The starting design was a 115-residue nanobody directed at an ANTAR domain-containing protein from Mycobacteriaceae.

Target sequence: ASAFSDLLSVLQSRGAIEQAKGALMGRVGCDAEQAWNILRRASQQFNVKLRELAVALIEHISGAPAEQPRTPARIAPDQPARTAARLLWSAMAESARPRGRSD

Starting nanobody: QVQLQESGGGLVQAGGSLRLSCAASGSISSEASMTWYRQAPGKQREWVATMFFLGLTLYASSVEGRFTLSRDNAKNTVYLQMNSLKPEDTAVYYCNLNQNGRNYWGQGTQVTVSS

A model of the two together, with the target as the first chain:
Amino acid sequence: ASAFSDLLSVLQSRGAIEQAKGALMGRVGCDAEQAWNILRRASQQFNVKLRELAVALIEHISGAPAEQPRTPARIAPDQPARTAARLLWSAMAESARPRGRSD
Amino acid sequence: QVQLQESGGGLVQAGGSLRLSCAASGSISSEASMTWYRQAPGKQREWVATMFFLGLTLYASSVEGRFTLSRDNAKNTVYLQMNSLKPEDTAVYYCNLNQNGRNYWGQGTQVTVSS
């Protein structure tokens, strides 16, 4: 396969879902399967599409629009997805801080 | 202002059970969540379980099937029922309430599981 085709495949495979899983793994200290379950169950409970939740989560963490492939199917999360992302991320405090640190 | 009071920790033999409580005082949002963490000596704090008051519960793989979250809305209290306890469950357990972008922490309760 061409070097360009291989690079494009790598970039496309690092979608927002994989980035969101990685962020949850780092914040919670869980493995990838558990991070996936967290995202899936949160998507179902908050009634938001999984890719929208993942994009909204990455945008919440970074404070900037999420990088997405330059495809026609770019995602702009709506308010419900952004709210779900904030609730999910806020609920999971950094594992290294037991108390006394609000915000 | 929210304050949390943890209780229910103690010493128990392996295979036994304990029930931890985290009671919240003050105004509690329906969008709030309550999370149990634990920390053993010399280890990083570990996520245990989270209850979203909107109706989602999540468990770490190491405790799923043995630990169960439940809630008494009338008392603003979340319970962690810990069954089939193992020595590796020995830790200080911390309750965290998250609402309106803020985290509130309890002081922790010691759980010690002897073999």

All structures were computer models, and the effects on binding were predicted from those modelled interfaces rather than measured. Numbering runs sequentially along each chain and follows no antibody scheme.

The nanobody's CDR2 lay across a helical face of the target, with F52, L54, L56 and L58 covering target residues I38, R41, A42, Q45, F46, L88 and A91. Its CDR1 and CDR3 met the target around L87, S90 and A91. The framework also contributed: binder E64 formed a salt bridge with target R41, W47 rested on target V28, and R45, Y94 and W105 held the target loop from E94 to P98.

Round 1 made the mutation Y59->N in CDR2, where the tyrosine's backbone hydrogen-bonded to target Q34. Predicted affinity decreased sharply, and the variant could not be placed reliably on the target. Asparagine can make the same backbone bond, so the ring may have helped support the binder's local structure.

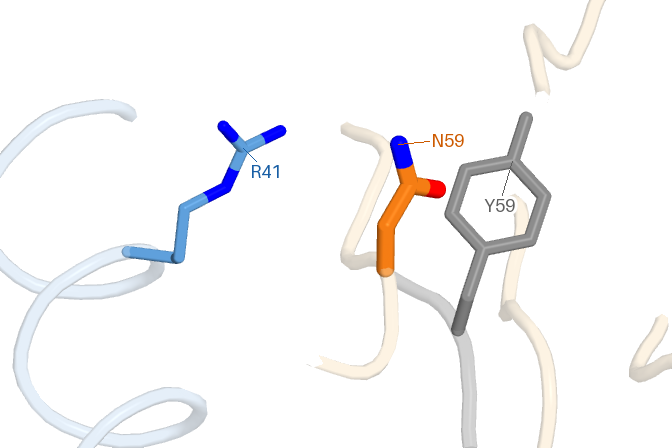
Y59->N near target R41, with the old side chain in gray, the new one in orange and the target in blue. Only one of the repeated predictions is pictured each time, with dashes for its possible hydrogen bonds; the description keeps to bonds found in a majority of the models.

Round 2 paired L58->F in CDR2 with N103->H in CDR3. The leucine had lain against target I38 and R41, while the asparagine only grazed target A93. The pair was expected to reduce affinity. The binding geometry was uncertain, and neither mutation could be singled out.

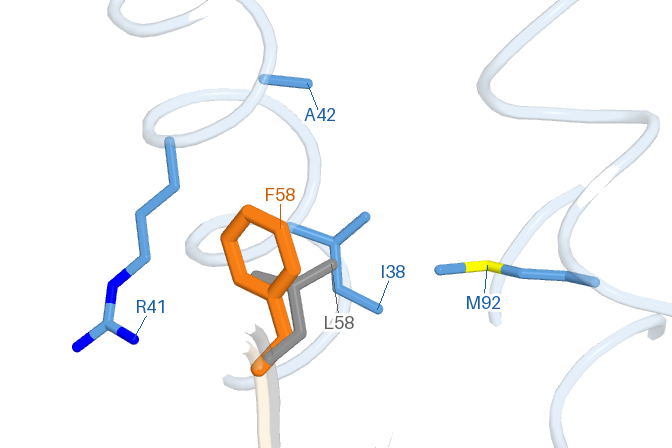
L58->F, overlaid on the earlier design's pose, with target I38, R41, A42 and M92.

Round 3 tested L56->H, at a CDR2 position touching target R41, A42 and Q45. Predicted affinity fell, with no dependable pose. In this version of the loop, a polar ring may have covered that helix surface less well than leucine.

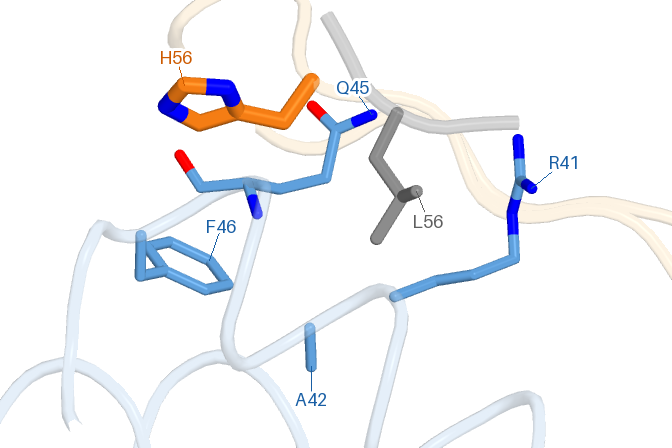
L56->H beside target R41, A42, Q45 and F46.

Round 4 combined S33->G, T50->P, Y59->F and G101->Y. Binder S33 and T50 had brushed target A91, Y59 made the backbone bond to target Q34, and G101 had no stable partner. The set was expected to reduce affinity greatly, and no clear binding mode emerged. Proline may have disturbed the strand leading into CDR2, though any of the four could have contributed.

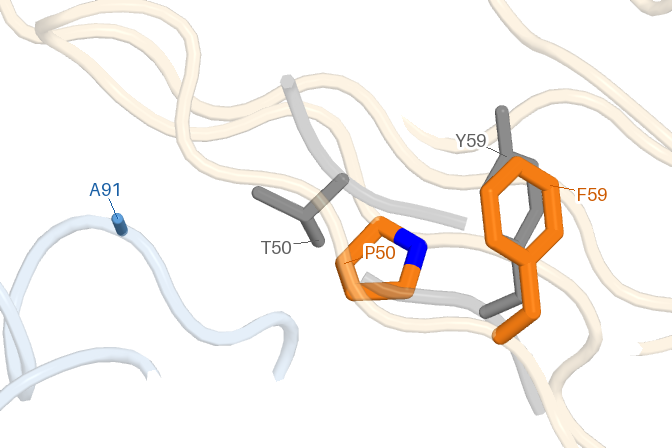
Y59->F and T50->P, with target A91.

Round 5 tried S33->L alone, replacing the CDR1 serine at the edge of target A91. A large decrease in predicted affinity followed, and the pose became unreliable. The space there was probably too tight for a branched, nonpolar side chain.

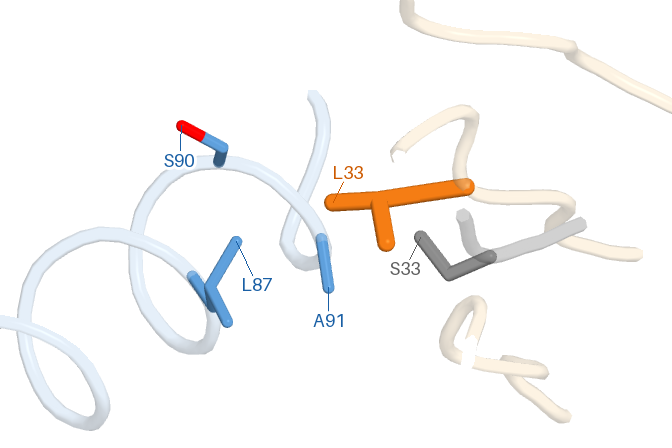
S33->L near target L87, S90 and A91.

In round 6, S33->P at that same site accompanied F52->I, whose CDR2 phenylalanine had contacted target F46, L88 and A91. Predicted affinity dropped steeply, leaving no trustworthy complex. Proline could have strained CDR1, or isoleucine could have fallen short of the hydrophobic patch.

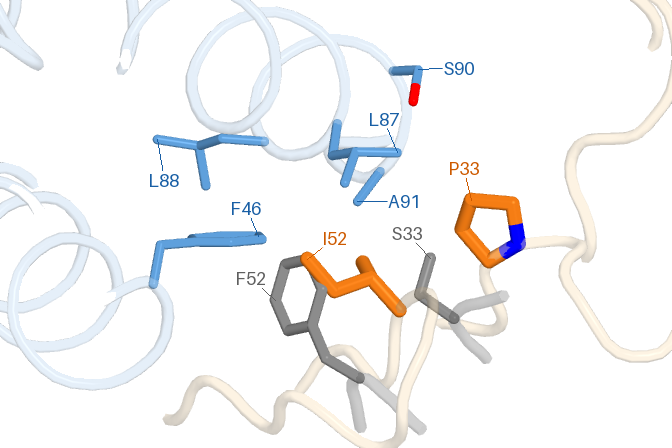
F52->I and S33->P, with target F46, L87, L88, S90 and A91.

Round 7 introduced A32->G, L54->N, G55->N and L58->F. Binder A32 had no regular contact, L54 touched target F46 and bonded through its backbone to Q45, G55 skimmed target Q45, and L58 met target I38 and R41. Together they were expected to reduce affinity. The pose was unresolved, but a polar residue facing target F46 was one plausible cost.

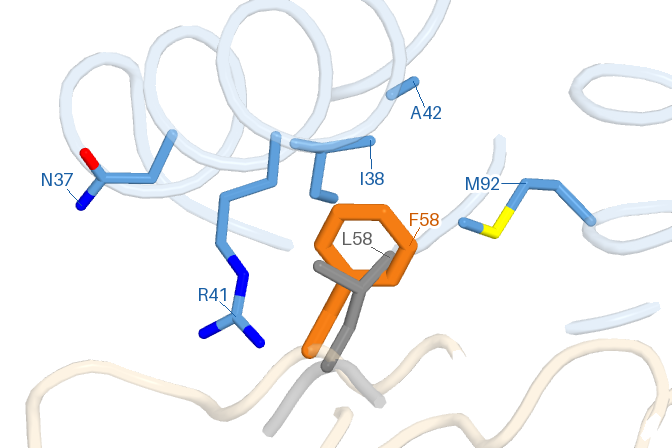
L58->F among target N37, I38, R41, A42 and M92.

Round 8 changed CDR2 with F52->M, L56->H, T57->K and L58->F. The old residues had spanned the target's helical face: F52 at F46, L88 and A91, L56 at R41, A42 and Q45, T57 lightly at R41, and L58 at I38 and R41. Predicted affinity increased greatly, and this design became the baseline.

The nanobody shifted on the target. Its F58 now reached target A42, L88 and M92 as well as I38 and R41, while M52 lay against target F46, L87 and A91. Binder H56 contacted target Q45 and F46, and the K57 backbone hydrogen-bonded to that same Q45. Binder L54 moved from target F46 to L87, S33 settled against target A91, and Y59 lost its bond to target Q34. Since H56 and F58 had appeared in less favorable designs, the gain probably depended on the combination, perhaps with flexible methionine letting the larger F58 fit.

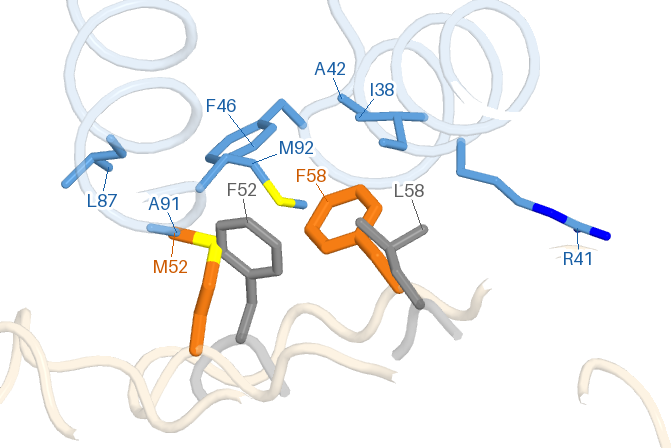
L58->F and F52->M, with target I38, R41, A42, F46, L87, A91 and M92.

Round 9 applied S33->Y and N98->G to the new baseline, in which the serine touched target A91 and the CDR3 asparagine hydrogen-bonded to target S90. The pair was expected to reduce affinity severely, and the model gave no firm placement. Crowding at position 33 would fit the earlier leucine result, although the asparagine's bonding group was also gone.

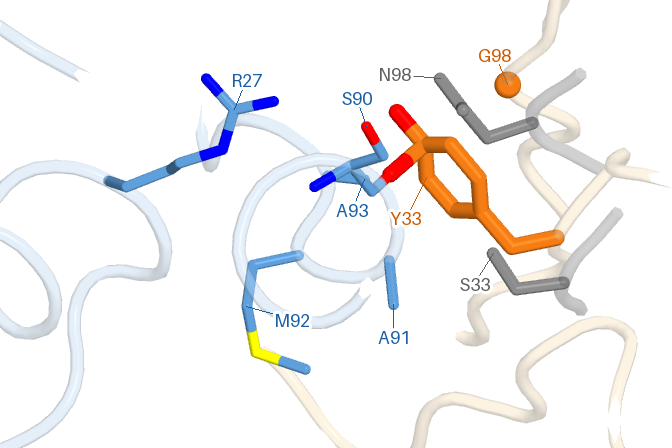
S33->Y and N98->G, with target R27, S90, A91, M92 and A93.

Round 10 comprised L54->I, H56->L, G101->D and N103->D. Binder L54 had touched target L87, H56 met target Q45 and F46, G101 was free, and N103 grazed target A93 and E94. Predicted affinity was essentially unchanged, so the baseline stayed. Binder I54 found target F46 and Q45, L56 returned to target R41, A42 and Q45, and D101 hydrogen-bonded to target S90. Losses elsewhere, including a salt bridge from binder E31 to target R86, may have offset these gains.

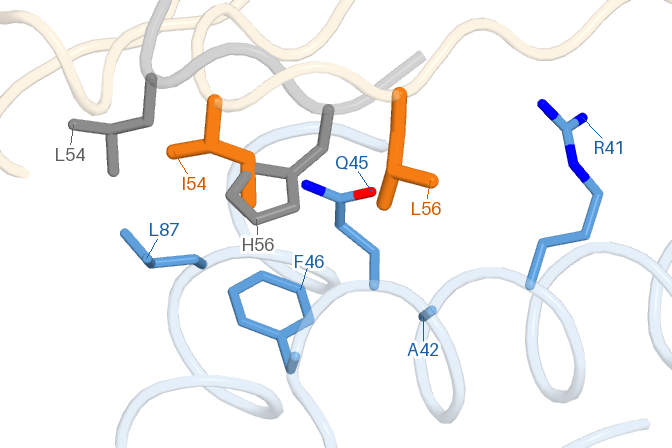
H56->L and L54->I, with target R41, A42, Q45, F46 and L87.

Round 11 isolated G101->D, at a CDR3 site without a lasting target contact. Predicted affinity held level, and the mutation was not kept. The aspartate found no steady partner this time, which probably explained its neutrality, though binder W105 picked up target P98.

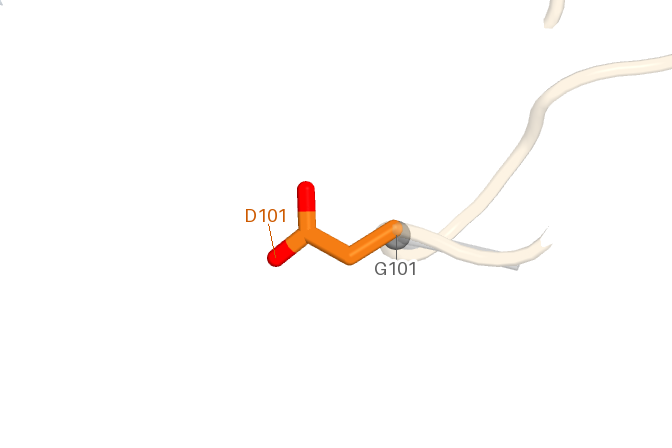
G101->D, with no target residue close enough to draw.

Round 12 brought together E31->P, L54->P, K57->R and N98->Q. Binder E31 had paired with target R86 and, like L54, touched target L87; the K57 backbone bonded to target Q45, and N98 to target S90. Predicted affinity fell heavily, and the binding mode was uncertain. Losing the acid and stiffening two loops with proline were both plausible causes.

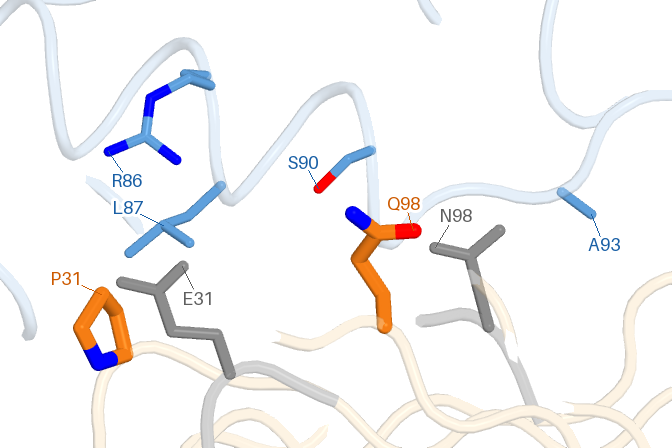
N98->Q and E31->P, with target R86, L87, S90 and A93.

Round 13 used E31->A, S33->G, F58->V and N103->L. These replaced the binder's salt bridge partner for target R86, its serine against target A91, its ring between target I38 and M92, and a marginal contact near target A93. The set was expected to reduce affinity substantially, and yielded no credible pose. Valine would probably underfill the ring's site, but its share could not be separated from the others.

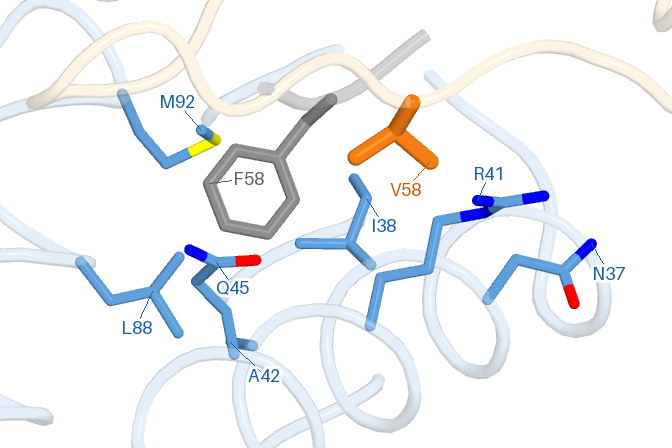
F58->V, with target N37, I38, R41, A42, Q45, L88 and M92.

Round 14 joined H56->K, at the contact with target Q45 and F46, to F58->Y, in the largely nonpolar site lined by target I38, A42, L88 and M92. Predicted affinity decreased markedly, with the placement again in doubt. Burying a hydroxyl may have been costly, as may adding positive charge near target R41.

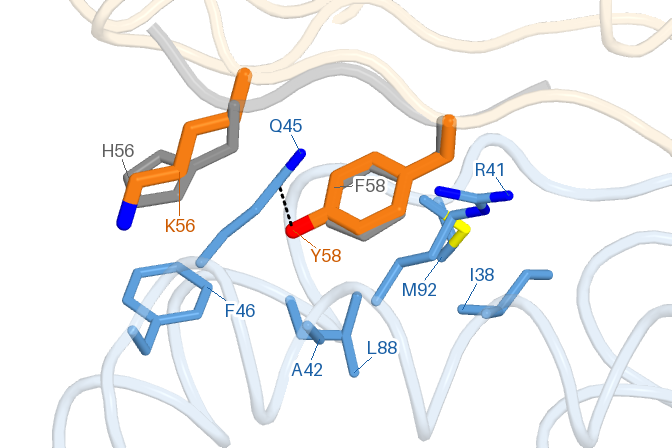
F58->Y and H56->K, with target I38, R41, A42, Q45, F46, L88 and M92.

Round 15 made L54->G, at the CDR2 leucine resting on target L87. This was expected to reduce affinity greatly. Glycine kept no stable contact, and a new hydrogen bond from binder H56 to target Q45 did not compensate. The position appeared to need hydrophobic bulk, though glycine may also have loosened the loop.

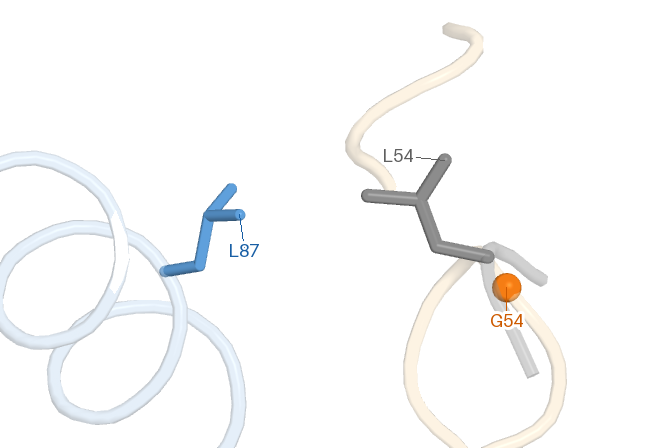
L54->G beside target L87.

Round 16 tested Q99->N, at a CDR3 residue with no persistent target partner. Predicted affinity increased, and the mutation entered the baseline. The asparagine also stayed clear of the target, so the contacts did not explain the gain.

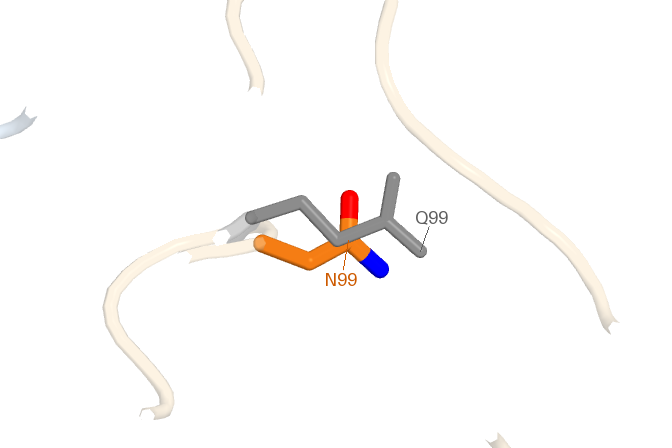
Q99->N, with no target residue near enough to show.

Round 17 tried N98->T, where the asparagine now only brushed target S90. Predicted affinity stayed about the same, and the baseline was retained. Threonine lightly touched target S90, A91 and A93, apparently too little to matter, while binder Y37 lost contact with target S95.

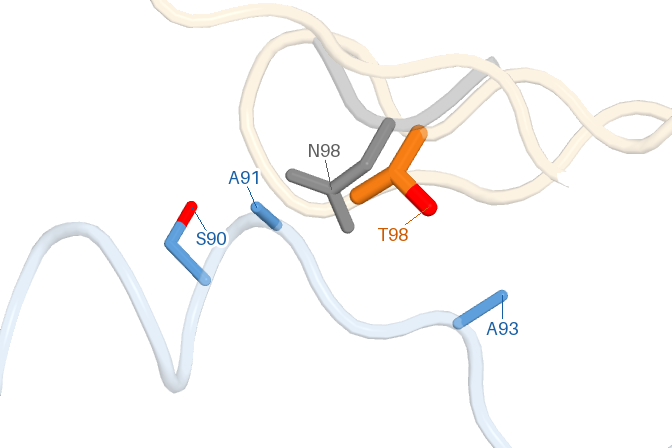
N98->T near target S90, A91 and A93.

Round 18 made E31->D in CDR1, where glutamate formed the salt bridge with target R86 and lay against L87. Predicted affinity decreased sharply. Aspartate hardly reached the arginine and lost the leucine contact. With the charge preserved, the missing methylene was the likely cause.

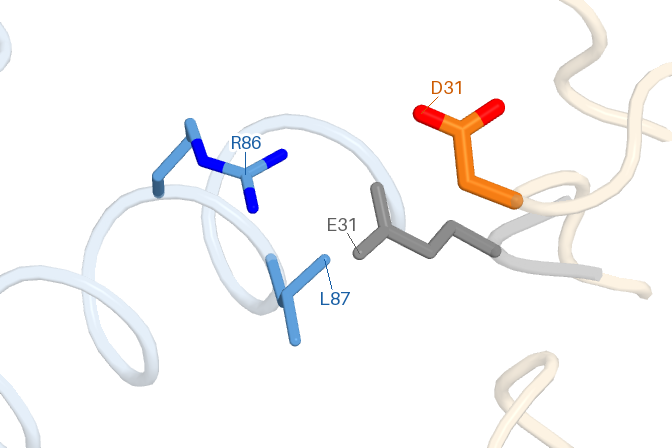
E31->D beside target R86 and L87.

Round 19 paired L54->I with N98->R, replacing the leucine at target L87 and the asparagine skimming target S90. The pair was expected to enhance affinity and became the baseline. Binder I54 contacted target F46, while R98 stretched along target S90 to A93 and hydrogen-bonded to the S90 backbone. Binder Y37 and Q39 gained hydrogen bonds to the target's V28 backbone and R97, respectively. The added contacts seemed to outweigh placing arginine near the like-charged target R27, although neither mutation was tested alone.

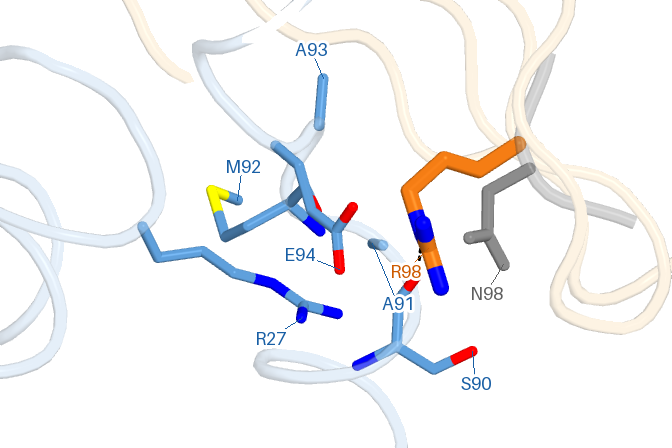
N98->R, with target R27, S90, A91, M92, A93 and E94.

That design was the best overall, with a confidently modelled interface and much higher predicted affinity than the start. It carried F52->M, L54->I, L56->H, T57->K, L58->F, N98->R and Q99->N.

Final nanobody: QVQLQESGGGLVQAGGSLRLSCAASGSISSEASMTWYRQAPGKQREWVATMMFIGHKFYASSVEGRFTLSRDNAKNTVYLQMNSLKPEDTAVYYCNLRNNGRNYWGQGTQVTVSS

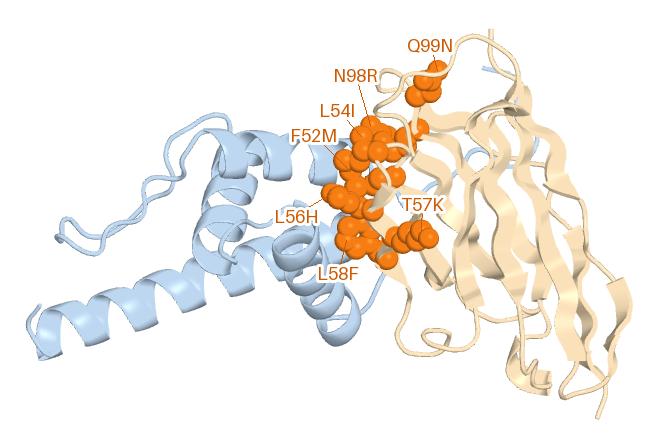
The final complex, with the target in pale blue, the binder in pale orange and the mutated side chains as orange spheres.

For this target, the predictions favored a CDR2 fitted as a unit to the nonpolar helical face. That meant binder F58 among target I38, A42, L88 and M92, flexible M52 against target F46, L87 and A91, and leucine or isoleucine at binder position 54. Binder H56 suited the edge at target Q45 and F46 only alongside the other CDR2 changes, and did not appear indispensable.

Around that core, the models favored a full-length glutamate at binder 31 to reach target R86, and a small serine at 33 against target A91. Arginine at binder 98, together with I54, extended the contact along target S90 to A93. Framework residues Y37, Q39, R45, W47 and E64 completed the modelled interface, while N99 was favored without an evident contact.

The clearest things to avoid, each predicted to be very costly alone, were aspartate at binder 31, leucine at 33, glycine at 54 and asparagine at 59. Prolines in or near CDR1 and CDR2, and valine or tyrosine at 58, were also disfavored, but only within combinations.